# Designing an antibody against a barstar domain-containing protein

The target is a barstar (barnase inhibitor) domain-containing protein, and the sequence shown may be just one domain of it. The binding site spans helices, strands and a loop.

Target sequence: MTELQDEAIRLGQHFLYAHCLAGLTKQQVLATISESFLFPKSLSKNLEALRVCLTETMFKAGPQTGFLVVLEQLPNTQKFDKEARETLLDVFRDAADYWAEKKVPFRVFYSFV

Starting antibody Fv: VH: QVQLQESGPGLVKPSETLSLTCTVSGFSDPLIIIHWVRQAPGKGLEWLGVILTHGRTRYNTPFTSRLTISVDTSKNQFSLKLSSVTAADTAVYYCARSINLAFPHWGQGTLVTVSS VL: EIVLTQSPDFQSVTPKEKVTITCRASQSFDDALHWYQQKPDQSPKLLIKHVSTLVSGIPSRFSGSGSGTDFTLTINSLEAEDAATYYCQQTDTYPYTFGQGTKLEIK

Folding the sequences together gives this model.
Amino acid sequence: MTELQDEAIRLGQHFLYAHCLAGLTKQQVLATISESFLFPKSLSKNLEALRVCLTETMFKAGPQTGFLVVLEQLPNTQKFDKEARETLLDVFRDAADYWAEKKVPFRVFYSFV
Amino acid sequence: QVQLQESGPGLVKPSETLSLTCTVSGFSDPLIIIHWVRQAPGKGLEWLGVILTHGRTRYNTPFTSRLTISVDTSKNQFSLKLSSVTAADTAVYYCARSINLAFPHWGQGTLVTVSS
Amino acid sequence: EIVLTQSPDFQSVTPKEKVTITCRASQSFDDALHWYQQKPDQSPKLLIKHVSTLVSGIPSRFSGSGSGTDFTLTINSLEAEDAATYYCQQTDTYPYTFGQGTKLEIK
């Protein structure tokens, strides 16, 4: 984490870091991500809204040099199963594709419990 | 146990800059989210802004031109600077840590009086 | 900006009575509504998070309810130590805002 944070600072990129607590549901994981990225809950309360926040909303904020995203300890439980996890990660893949078209780096690192 | 403690001068002259520090200890989380909240004497609570350990911030709109919140991660210290103060900025200043949008941990607060 | 209006501003209450404090929002939002207790010369203390979730260590006589724009903090069988000012807070939308407070005193 510190090395990735230092790299983002050195490259002038946004460092977007979220760390999940144990036992979270899908909505709680989403809320954790939104709070950690300083996205208002009202604009990021579902996966589609999160996708918009990571793409169109950031694009409207002006030129972007890049993004380094870290999602730590994503749950792997009955409350947050494989499908929920894959659907969440699809949002970040879509964001990476969006920014790739604009020649802006968008790298995602994640770990599971 | 998580502990937060505000420190700084109790008296600041009008037009000068109010400067406070929040020292945070007793946690191992890699990401800490710190808010500054103030309370004028006899008044309610007013949210000033938020900072994460890696430096991202948001400020309450009336303060965007005067307020700077920063962090020194090597010392686990979060700083607040409010420029061009007036008597209206006299308040108890709190730092608080949020977890899942609620604020379970608060410092004890420090009174700052703006007076000649 | 979401304005939170509490009722009543002040209430003098007999021990063991039920106390109800309301918080009305200027705009509807989901469940990012929290309740704090503040005693004189102390920092706020979180009682209830996300409308109805009681914080660990808070007595069970405290409960929360509501949705949309109308939220309620209830103290069943008031204790003398519950004399304090109570605040609701929303963290749904920036800027985060607090209600103006409700001061409870014991008769």
């Amino acid at each position: 984490m510190t090395e990735l944070q230092d790299e983002a600072i050195r490259l002038g990129q946004h460092f977007l870091y979220a760390h999940c607590l144990a036992g979270l549901t899908k909505q709680q994981v989403l809320a954790t991500i939104s709070e950690s990225f300083l996205f208002p809950k009202s604009l990021s309360k579902n996966l589609e809204a999160l996708r918009v926040c990571l793409t169109e909303t950031m694009f409207k904020a002006g030129p972007q040099t890049g993004f380094l995203v870290v999602l730590e300890q994503l749950p792997n439980t009955q409350k947050f199963d494989k499908e929920a996890r894959e659907t969440l990660l699809d949002v970040f893949r879509d964001a990476a594709d969006y920014w790739a078209e604009k020649k802006v780096p968008f790298r995602v690192f994640y770990s599971f419990v | 146990q998580v502990q937060l403690q505000e420190s700084g001068p109790g008296l600041v002259k009008p037009s000068e800059t109010l400067s406070l520090t929040c020292t945070v200890s007793g946690f191992s989380d890699p990401l800490i989210i710190i808010h500054w909240v103030r309370q004028a004497p006899g008044k309610g609570l007013e949210w000033l802004g938020v900072i994460l350990t890696h430096g991202r911030t948001r400020y309450n709109t009336p303060f965007t031109s005067r307020l700077t919140i920063s962090v020194d991660t090597s010392k686990n210290q979060f700083s607040l600077k409010l420029s061009s103060v007036t008597a209206a900025d006299t308040a108890v200043y709190y730092c608080a840590r949020s977890i899942n949008l609620a604020f379970p941990h608060w410092g004890q607060g420090t009174l700052v009086t703006v007076s000649s | 900006e979401i304005v939170l209006t509490q009722s009543p501003d002040f209430q003098s209450v007999t021990p063991k009575e039920k106390v109800t404090i309301t918080c009305r929002a200027s705009q509807s939002f989901d469940d990012a509504l929290h309740w704090y207790q503040q005693k004189p010369d102390q920092s706020p203390k979180l009682l209830i998070k996300h409308v109805s979730t009681l914080v660990s260590g808070i007595p069970s006589r405290f409960s929360g309810s509501g949705s949309g724009t109308d939220f309620t903090l209830t103290i069943n069988s008031l204790e003398a130590e519950d004399a304090a000012t109570y605040y609701c807070q929303q963290t749904d939308t920036y800027p985060y805002t607090f209600g103006q407070g409700t001061k409870l005193e014991i008769k």

Heavy- and light-chain residues carry the prefixes H: and L:, while unprefixed residues belong to the target. Numbering is sequential along each chain. None of these binders has been made or tested, so all structures and binding effects are predictions.

At the start, the heavy chain covers strand residues His14 to His19 and the stretch from Glu35 to Leu38, while the light chain meets the loop around Lys41. Each step modifies the running best, and its replacements carry forward only if it improves on that design.

## The strands, helix and loop

Step 1. Evaluate H:p.His54Tyr/H:p.Leu101Arg/L:p.Asp92Thr: better binder, worse binder, or equivalent?

Prediction: Worse binder. Beforehand, H:His54 touches Gln5 and Phe15, H:Leu101 lies against Glu35 and Lys41, and L:Asp92 hydrogen-bonds to the loop backbone. The variant cannot be placed reliably, so the cause is unclear.

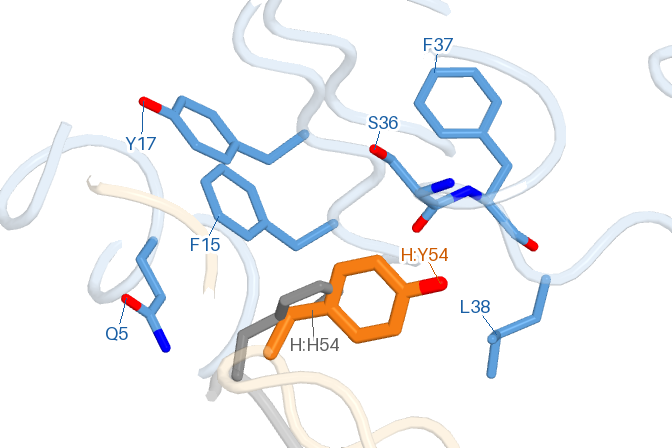
H:p.His54Tyr overlaid on the earlier pose near Gln5, Phe15 and Tyr17, with the old side chain gray, the new one orange and target residues blue. The close-ups each come from a single predicted structure, whose polar contacts are dashed; only those that persist from model to model count as bonds in the text.

Step 2. What does L:p.Ala32Asp do to the strength of the complex?

Prediction: Nothing notable. Alanine grazes Lys41, whereas aspartate forms a salt bridge with it. Lys41 already pairs with L:Asp31, so another acid may add little. L:Ala32 stays.

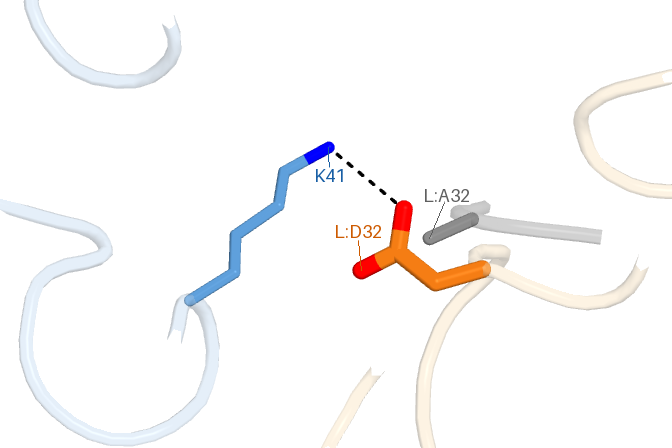
L:p.Ala32Asp beside Lys41.

Step 3. Is H:p.Leu31Ile/H:p.Ile99Val/H:p.Asn100Lys harmful or helpful?

Prediction: Helpful, apparently, and this becomes the running best. H:Ile31 keeps leucine's contact with Tyr17 but loses Ser36. H:Val99 skims Glu35 as isoleucine does, and H:Lys100 gives up a backbone hydrogen bond to it. These contacts do not explain the gain.

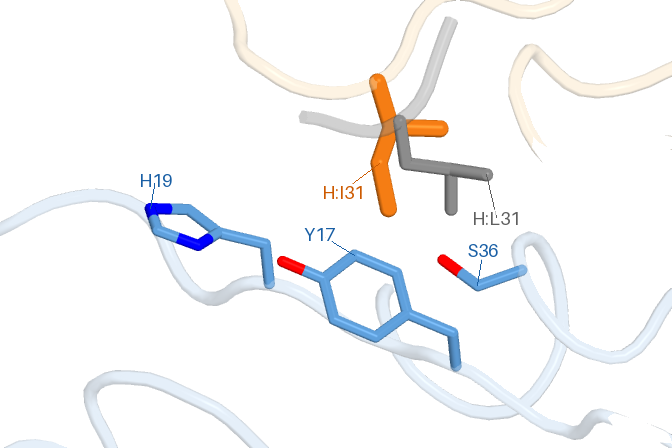
H:p.Leu31Ile with Tyr17, His19 and Ser36.

Step 4. Is binding to the target preserved in the H:p.Leu52Asn variant?

Prediction: Preserved and improved, so the replacement is kept. Leucine rests against Ser36 and Leu38, while asparagine hydrogen-bonds to the Ser36 backbone. A short amide probably suits the exposed backbone near this helix end.

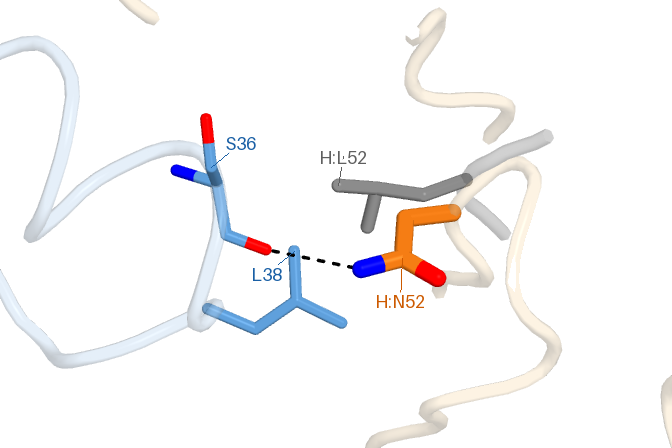
H:p.Leu52Asn with Ser36 and Leu38.

Step 5. Evaluate H:p.Asn52Ala/H:p.Arg58Leu/H:p.Leu101Asn/L:p.Asp31Gln: better, worse, or equivalent?

Prediction: Worse. H:Ala52 and H:Leu58 touch Leu38 but cannot supply the former hydrogen bonds to the Ser36 and Leu38 backbones. H:Asn101 only brushes Glu35 and Lys41, and L:Gln31 loses the Lys41 salt bridge. Any of these losses could contribute.

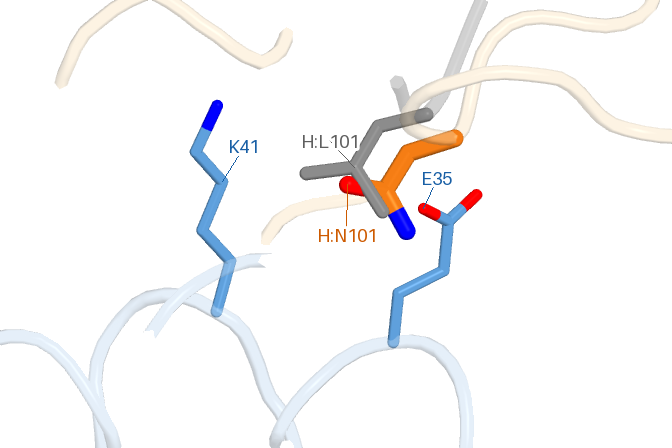
H:p.Leu101Asn with Glu35 and Lys41.

## The aromatic patch and the Leu38 region

Step 6. What does H:p.His54Arg do to the strength of the complex?

Prediction: Weakens it. Arginine keeps histidine's contacts with Gln5, Phe15 and Tyr17 and adds hydrogen bonding to Gln5, but loses Met1. Elsewhere, H:Leu101 slips off Glu35 and L:Asp92 loses its bonding to Ser42. The long, charged side chain may unsettle the wider fit.

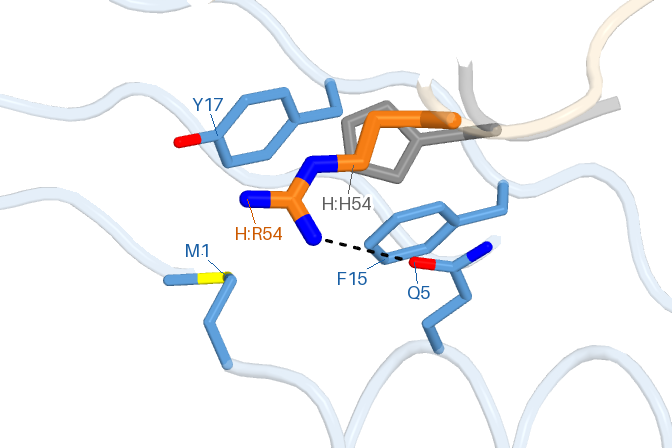
H:p.His54Arg among Met1, Gln5, Phe15 and Tyr17.

Step 7. Is H:p.Ile33Val harmful or helpful?

Prediction: Harmful, apparently. Isoleucine spans Glu35 and Leu38, while valine, a methyl group smaller, reaches only Leu38. That extra reach seems to matter.

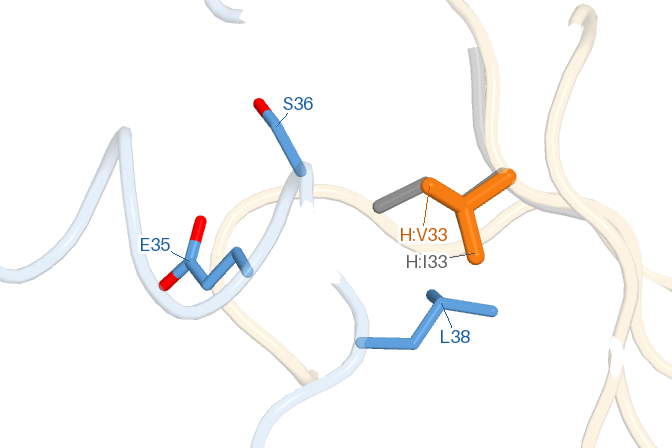
H:p.Ile33Val with Glu35, Ser36 and Leu38.

Step 8. Is binding preserved with H:p.Pro30Arg/H:p.Ile33Tyr/H:p.Asn52Asp/L:p.Asp31Thr?

Prediction: No, it is greatly reduced. The replaced residues contact His19, Glu35, Leu38, the Ser36 backbone and Lys41. No dependable model of the new complex emerges, though crowding by H:Tyr33 and removal of the acid facing Lys41 are plausible costs.

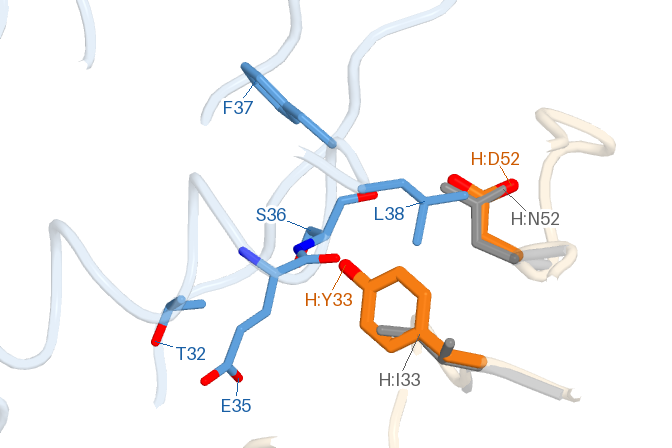
H:p.Ile33Tyr/H:p.Asn52Asp overlaid on the earlier pose near Glu35, Ser36 and Leu38.

Step 9. Evaluate H:p.Arg56Lys/L:p.Asp92Ile/L:p.Tyr94Arg: better binder, worse binder, or equivalent?

Prediction: Far worse binder. In the running best, H:Arg56 hydrogen-bonds to His14 and the Phe37 backbone, L:Asp92 holds Lys41 and Ser42, and L:Tyr94 covers Leu38 and Pro40. The new arrangement is uncertain. Lysine keeps the charge but may be unable to bridge sites as arginine's branched tip does.

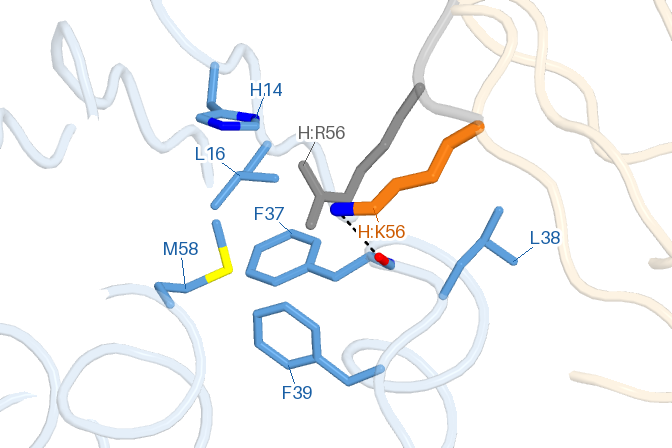
H:p.Arg56Lys with His14, Leu16, Phe37 and Leu38.

Step 10. What does H:p.Pro30Trp/H:p.Ile33Met/L:p.Tyr94Lys do to the strength of the complex?

Prediction: Weakens it greatly. The original side chains lie against His19, Glu35, Leu38 and Pro40, and their successors cannot be located with confidence. As in step 9, a charge displaces the L:Tyr94 ring from a nonpolar surface, but neither step isolates that effect.

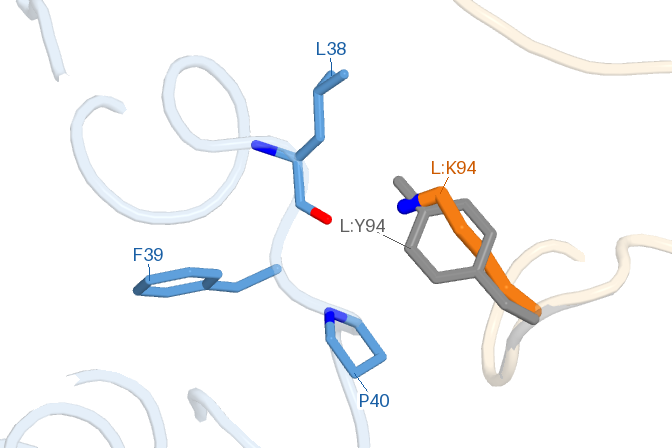
L:p.Tyr94Lys overlaid on the earlier pose near Leu38, Phe39 and Pro40.

## The strand face and the helix

Step 11. Is H:p.Pro30Lys/H:p.Ile34Leu/H:p.His54Phe/H:p.Lys100Arg harmful or helpful?

Prediction: Helpful, apparently, and all four replacements enter the running best. Where proline touches only His19, H:Lys30 also reaches Tyr17 and forms a salt bridge with Glu72. H:Phe54 loses Met1 but sets a less polar ring against Gln5, Phe15 and Tyr17. Either change could explain the gain. Like their predecessors, H:Leu34 makes no lasting target contact and H:Arg100 grazes Glu35.

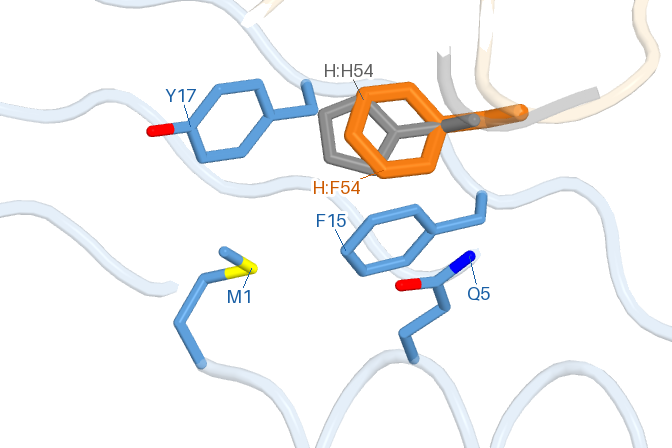
H:p.His54Phe among Met1, Gln5, Phe15 and Tyr17.

Step 12. Is binding preserved with H:p.Phe54Tyr/H:p.Arg100His/L:p.Thr93Val?

Prediction: No, it is reduced. H:Tyr54 keeps phenylalanine's neighbors and H:His100 gains a hydrogen bond to Glu35, but L:Val93 loses threonine's bond to Ser42. Removing that hydroxyl, or adding one at the aromatic patch, may be the cost.

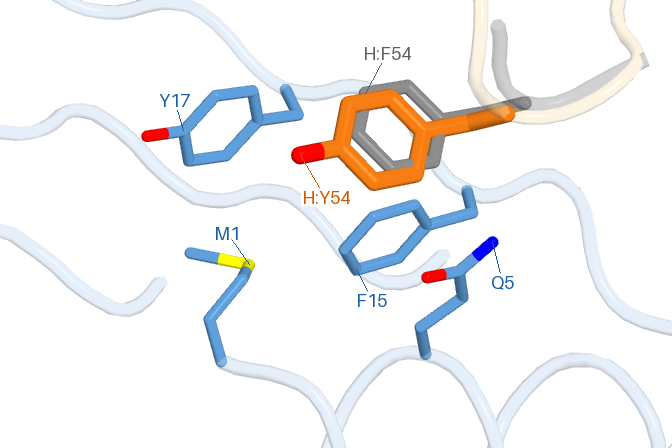
H:p.Phe54Tyr among Met1, Gln5, Phe15 and Tyr17.

Step 13. Evaluate H:p.Ile33Tyr: better, worse, or equivalent?

Prediction: Far worse. Tyrosine retains Glu35 and Leu38 and adds a hydrogen bond to Ser36, yet bonds from H:Arg56 to His14 and from the L:Asp92 backbone to the Ser42 side chain disappear. Together with step 7, this suggests a space that valine underfills and tyrosine overfills.

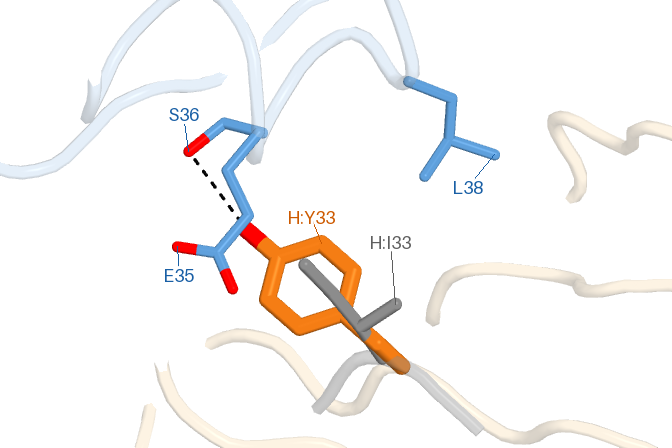
H:p.Ile33Tyr with Glu35, Ser36 and Leu38.

Step 14. What does H:p.Lys30Pro/H:p.Asn52Gln/H:p.Arg100Asn do to the strength of the complex?

Prediction: Weakens it. H:Pro30 loses Tyr17 and the Glu72 salt bridge. H:Gln52 keeps the Ser36 bond and adds Leu38, while the H:Asn100 backbone bonds to Glu35. Losing the lysine is a likely cause, though the longer amide may also fit less well.

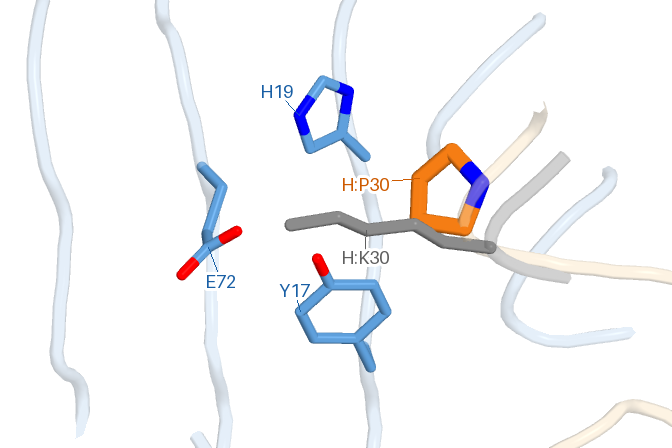
H:p.Lys30Pro with Tyr17, His19 and Glu72.

## The Leu38 to Ser42 loop

Step 15. Is H:p.Arg56Tyr/H:p.Arg58Leu/L:p.Asp30Tyr/L:p.Tyr94His harmful or helpful?

Prediction: Very harmful, apparently. The outgoing arginines and tyrosine hydrogen-bond to the backbone at Phe37 or Leu38, while L:Asp30 hardly reaches Lys41. Disrupting that cluster could be responsible, but the variant's position on the target is unresolved.

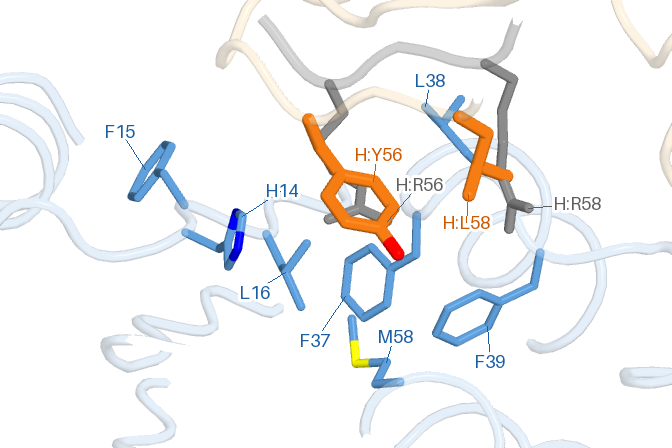
H:p.Arg56Tyr/H:p.Arg58Leu with His14, Leu16, Phe37 and Leu38.

Step 16. Is binding preserved with H:p.Arg58Thr/L:p.Asp31Trp/L:p.Thr93Tyr/L:p.Tyr94Trp?

Prediction: No, it is reduced. H:Thr58 and L:Trp94 lose the bonds to the Leu38 backbone, although the larger ring adds Phe39. L:Trp31 and L:Tyr93 lean on Lys41 and Ser42 without the former salt bridge and hydrogen bond. Aromatic bulk seems a poor substitute for polar pairing here.

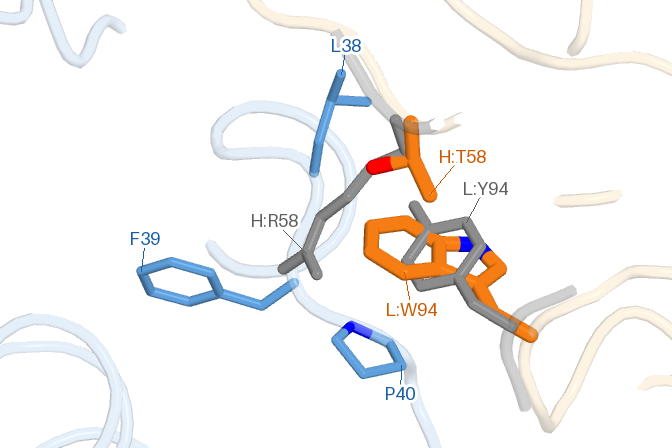
L:p.Tyr94Trp/H:p.Arg58Thr with Leu38, Phe39 and Pro40.

## Around Glu35 and Ser36

Step 17. Evaluate H:p.Ile31Leu/H:p.Val99Glu/H:p.Arg100Asp/H:p.Leu101Thr: better binder, worse binder, or equivalent?

Prediction: Far worse binder. H:Leu31 keeps Tyr17 and Ser36, and H:Asp100 and H:Thr101 gain backbone bonds to Glu35. However, H:Glu99 and H:Asp100 bring negative charge near that acid, probably causing repulsion. H:Thr101 also loses Lys41, H:Lys30 loses His19, and H:Arg56 loses its His14 bond.

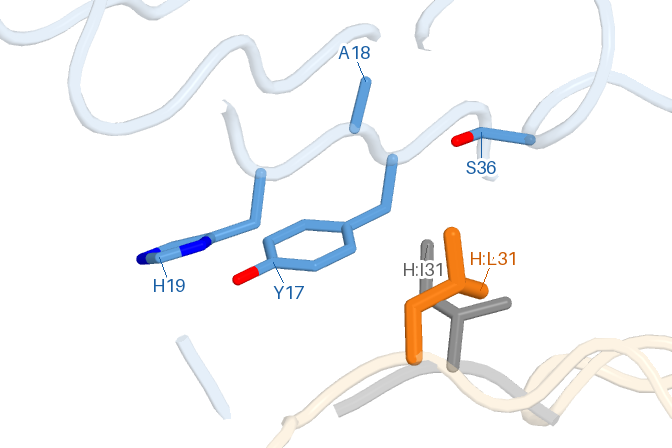
H:p.Ile31Leu with Tyr17, Ala18, His19 and Ser36.

## The whole interface

The best design overall comes from step 11 and is predicted to bind far better than the start. It carries H:p.Pro30Lys/H:p.Leu31Ile/H:p.Ile34Leu/H:p.Leu52Asn/H:p.His54Phe/H:p.Ile99Val/H:p.Asn100Arg, with the light chain unchanged.

Final sequences: VH: QVQLQESGPGLVKPSETLSLTCTVSGFSDKIIILHWVRQAPGKGLEWLGVINTFGRTRYNTPFTSRLTISVDTSKNQFSLKLSSVTAADTAVYYCARSVRLAFPHWGQGTLVTVSS VL: EIVLTQSPDFQSVTPKEKVTITCRASQSFDDALHWYQQKPDQSPKLLIKHVSTLVSGIPSRFSGSGSGTDFTLTINSLEAEDAATYYCQQTDTYPYTFGQGTKLEIK

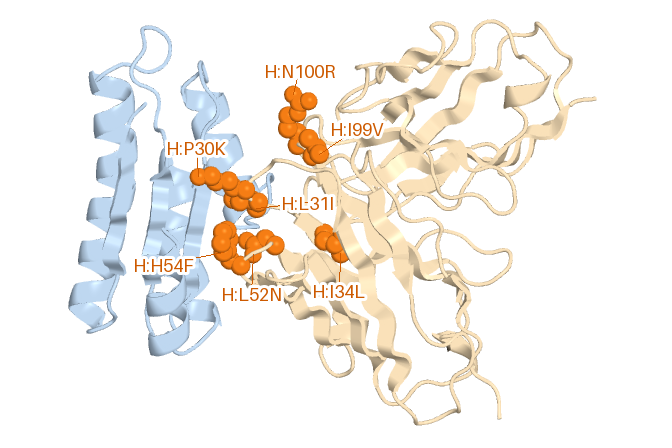
The final complex, with the target pale blue, the binder pale orange and side chains that differ from the start as orange spheres.

At the helix, the predictions favor a medium-sized aliphatic side chain, H:Ile33, between Glu35 and Leu38, and a short amide, H:Asn52, at the Ser36 backbone. Single replacements support both choices. On the strands, they favor positive H:Lys30 near Glu72 and nonpolar, aromatic H:Phe54 beside Phe15 and Tyr17, though neither is tried alone.

Combined replacements also favor keeping H:Arg56, H:Arg58 and L:Tyr94 as hydrogen-bond donors to the target backbone, acidic L:Asp31 at Lys41, polar L:Asp92 and L:Thr93 at Ser42, and aliphatic H:Leu101 across Glu35 and Lys41.

The predictions argue against shrinking H:Ile33 or making it aromatic, placing arginine on the aromatic patch, clustering acids near Glu35, and trading the loop's polar partners for bulk.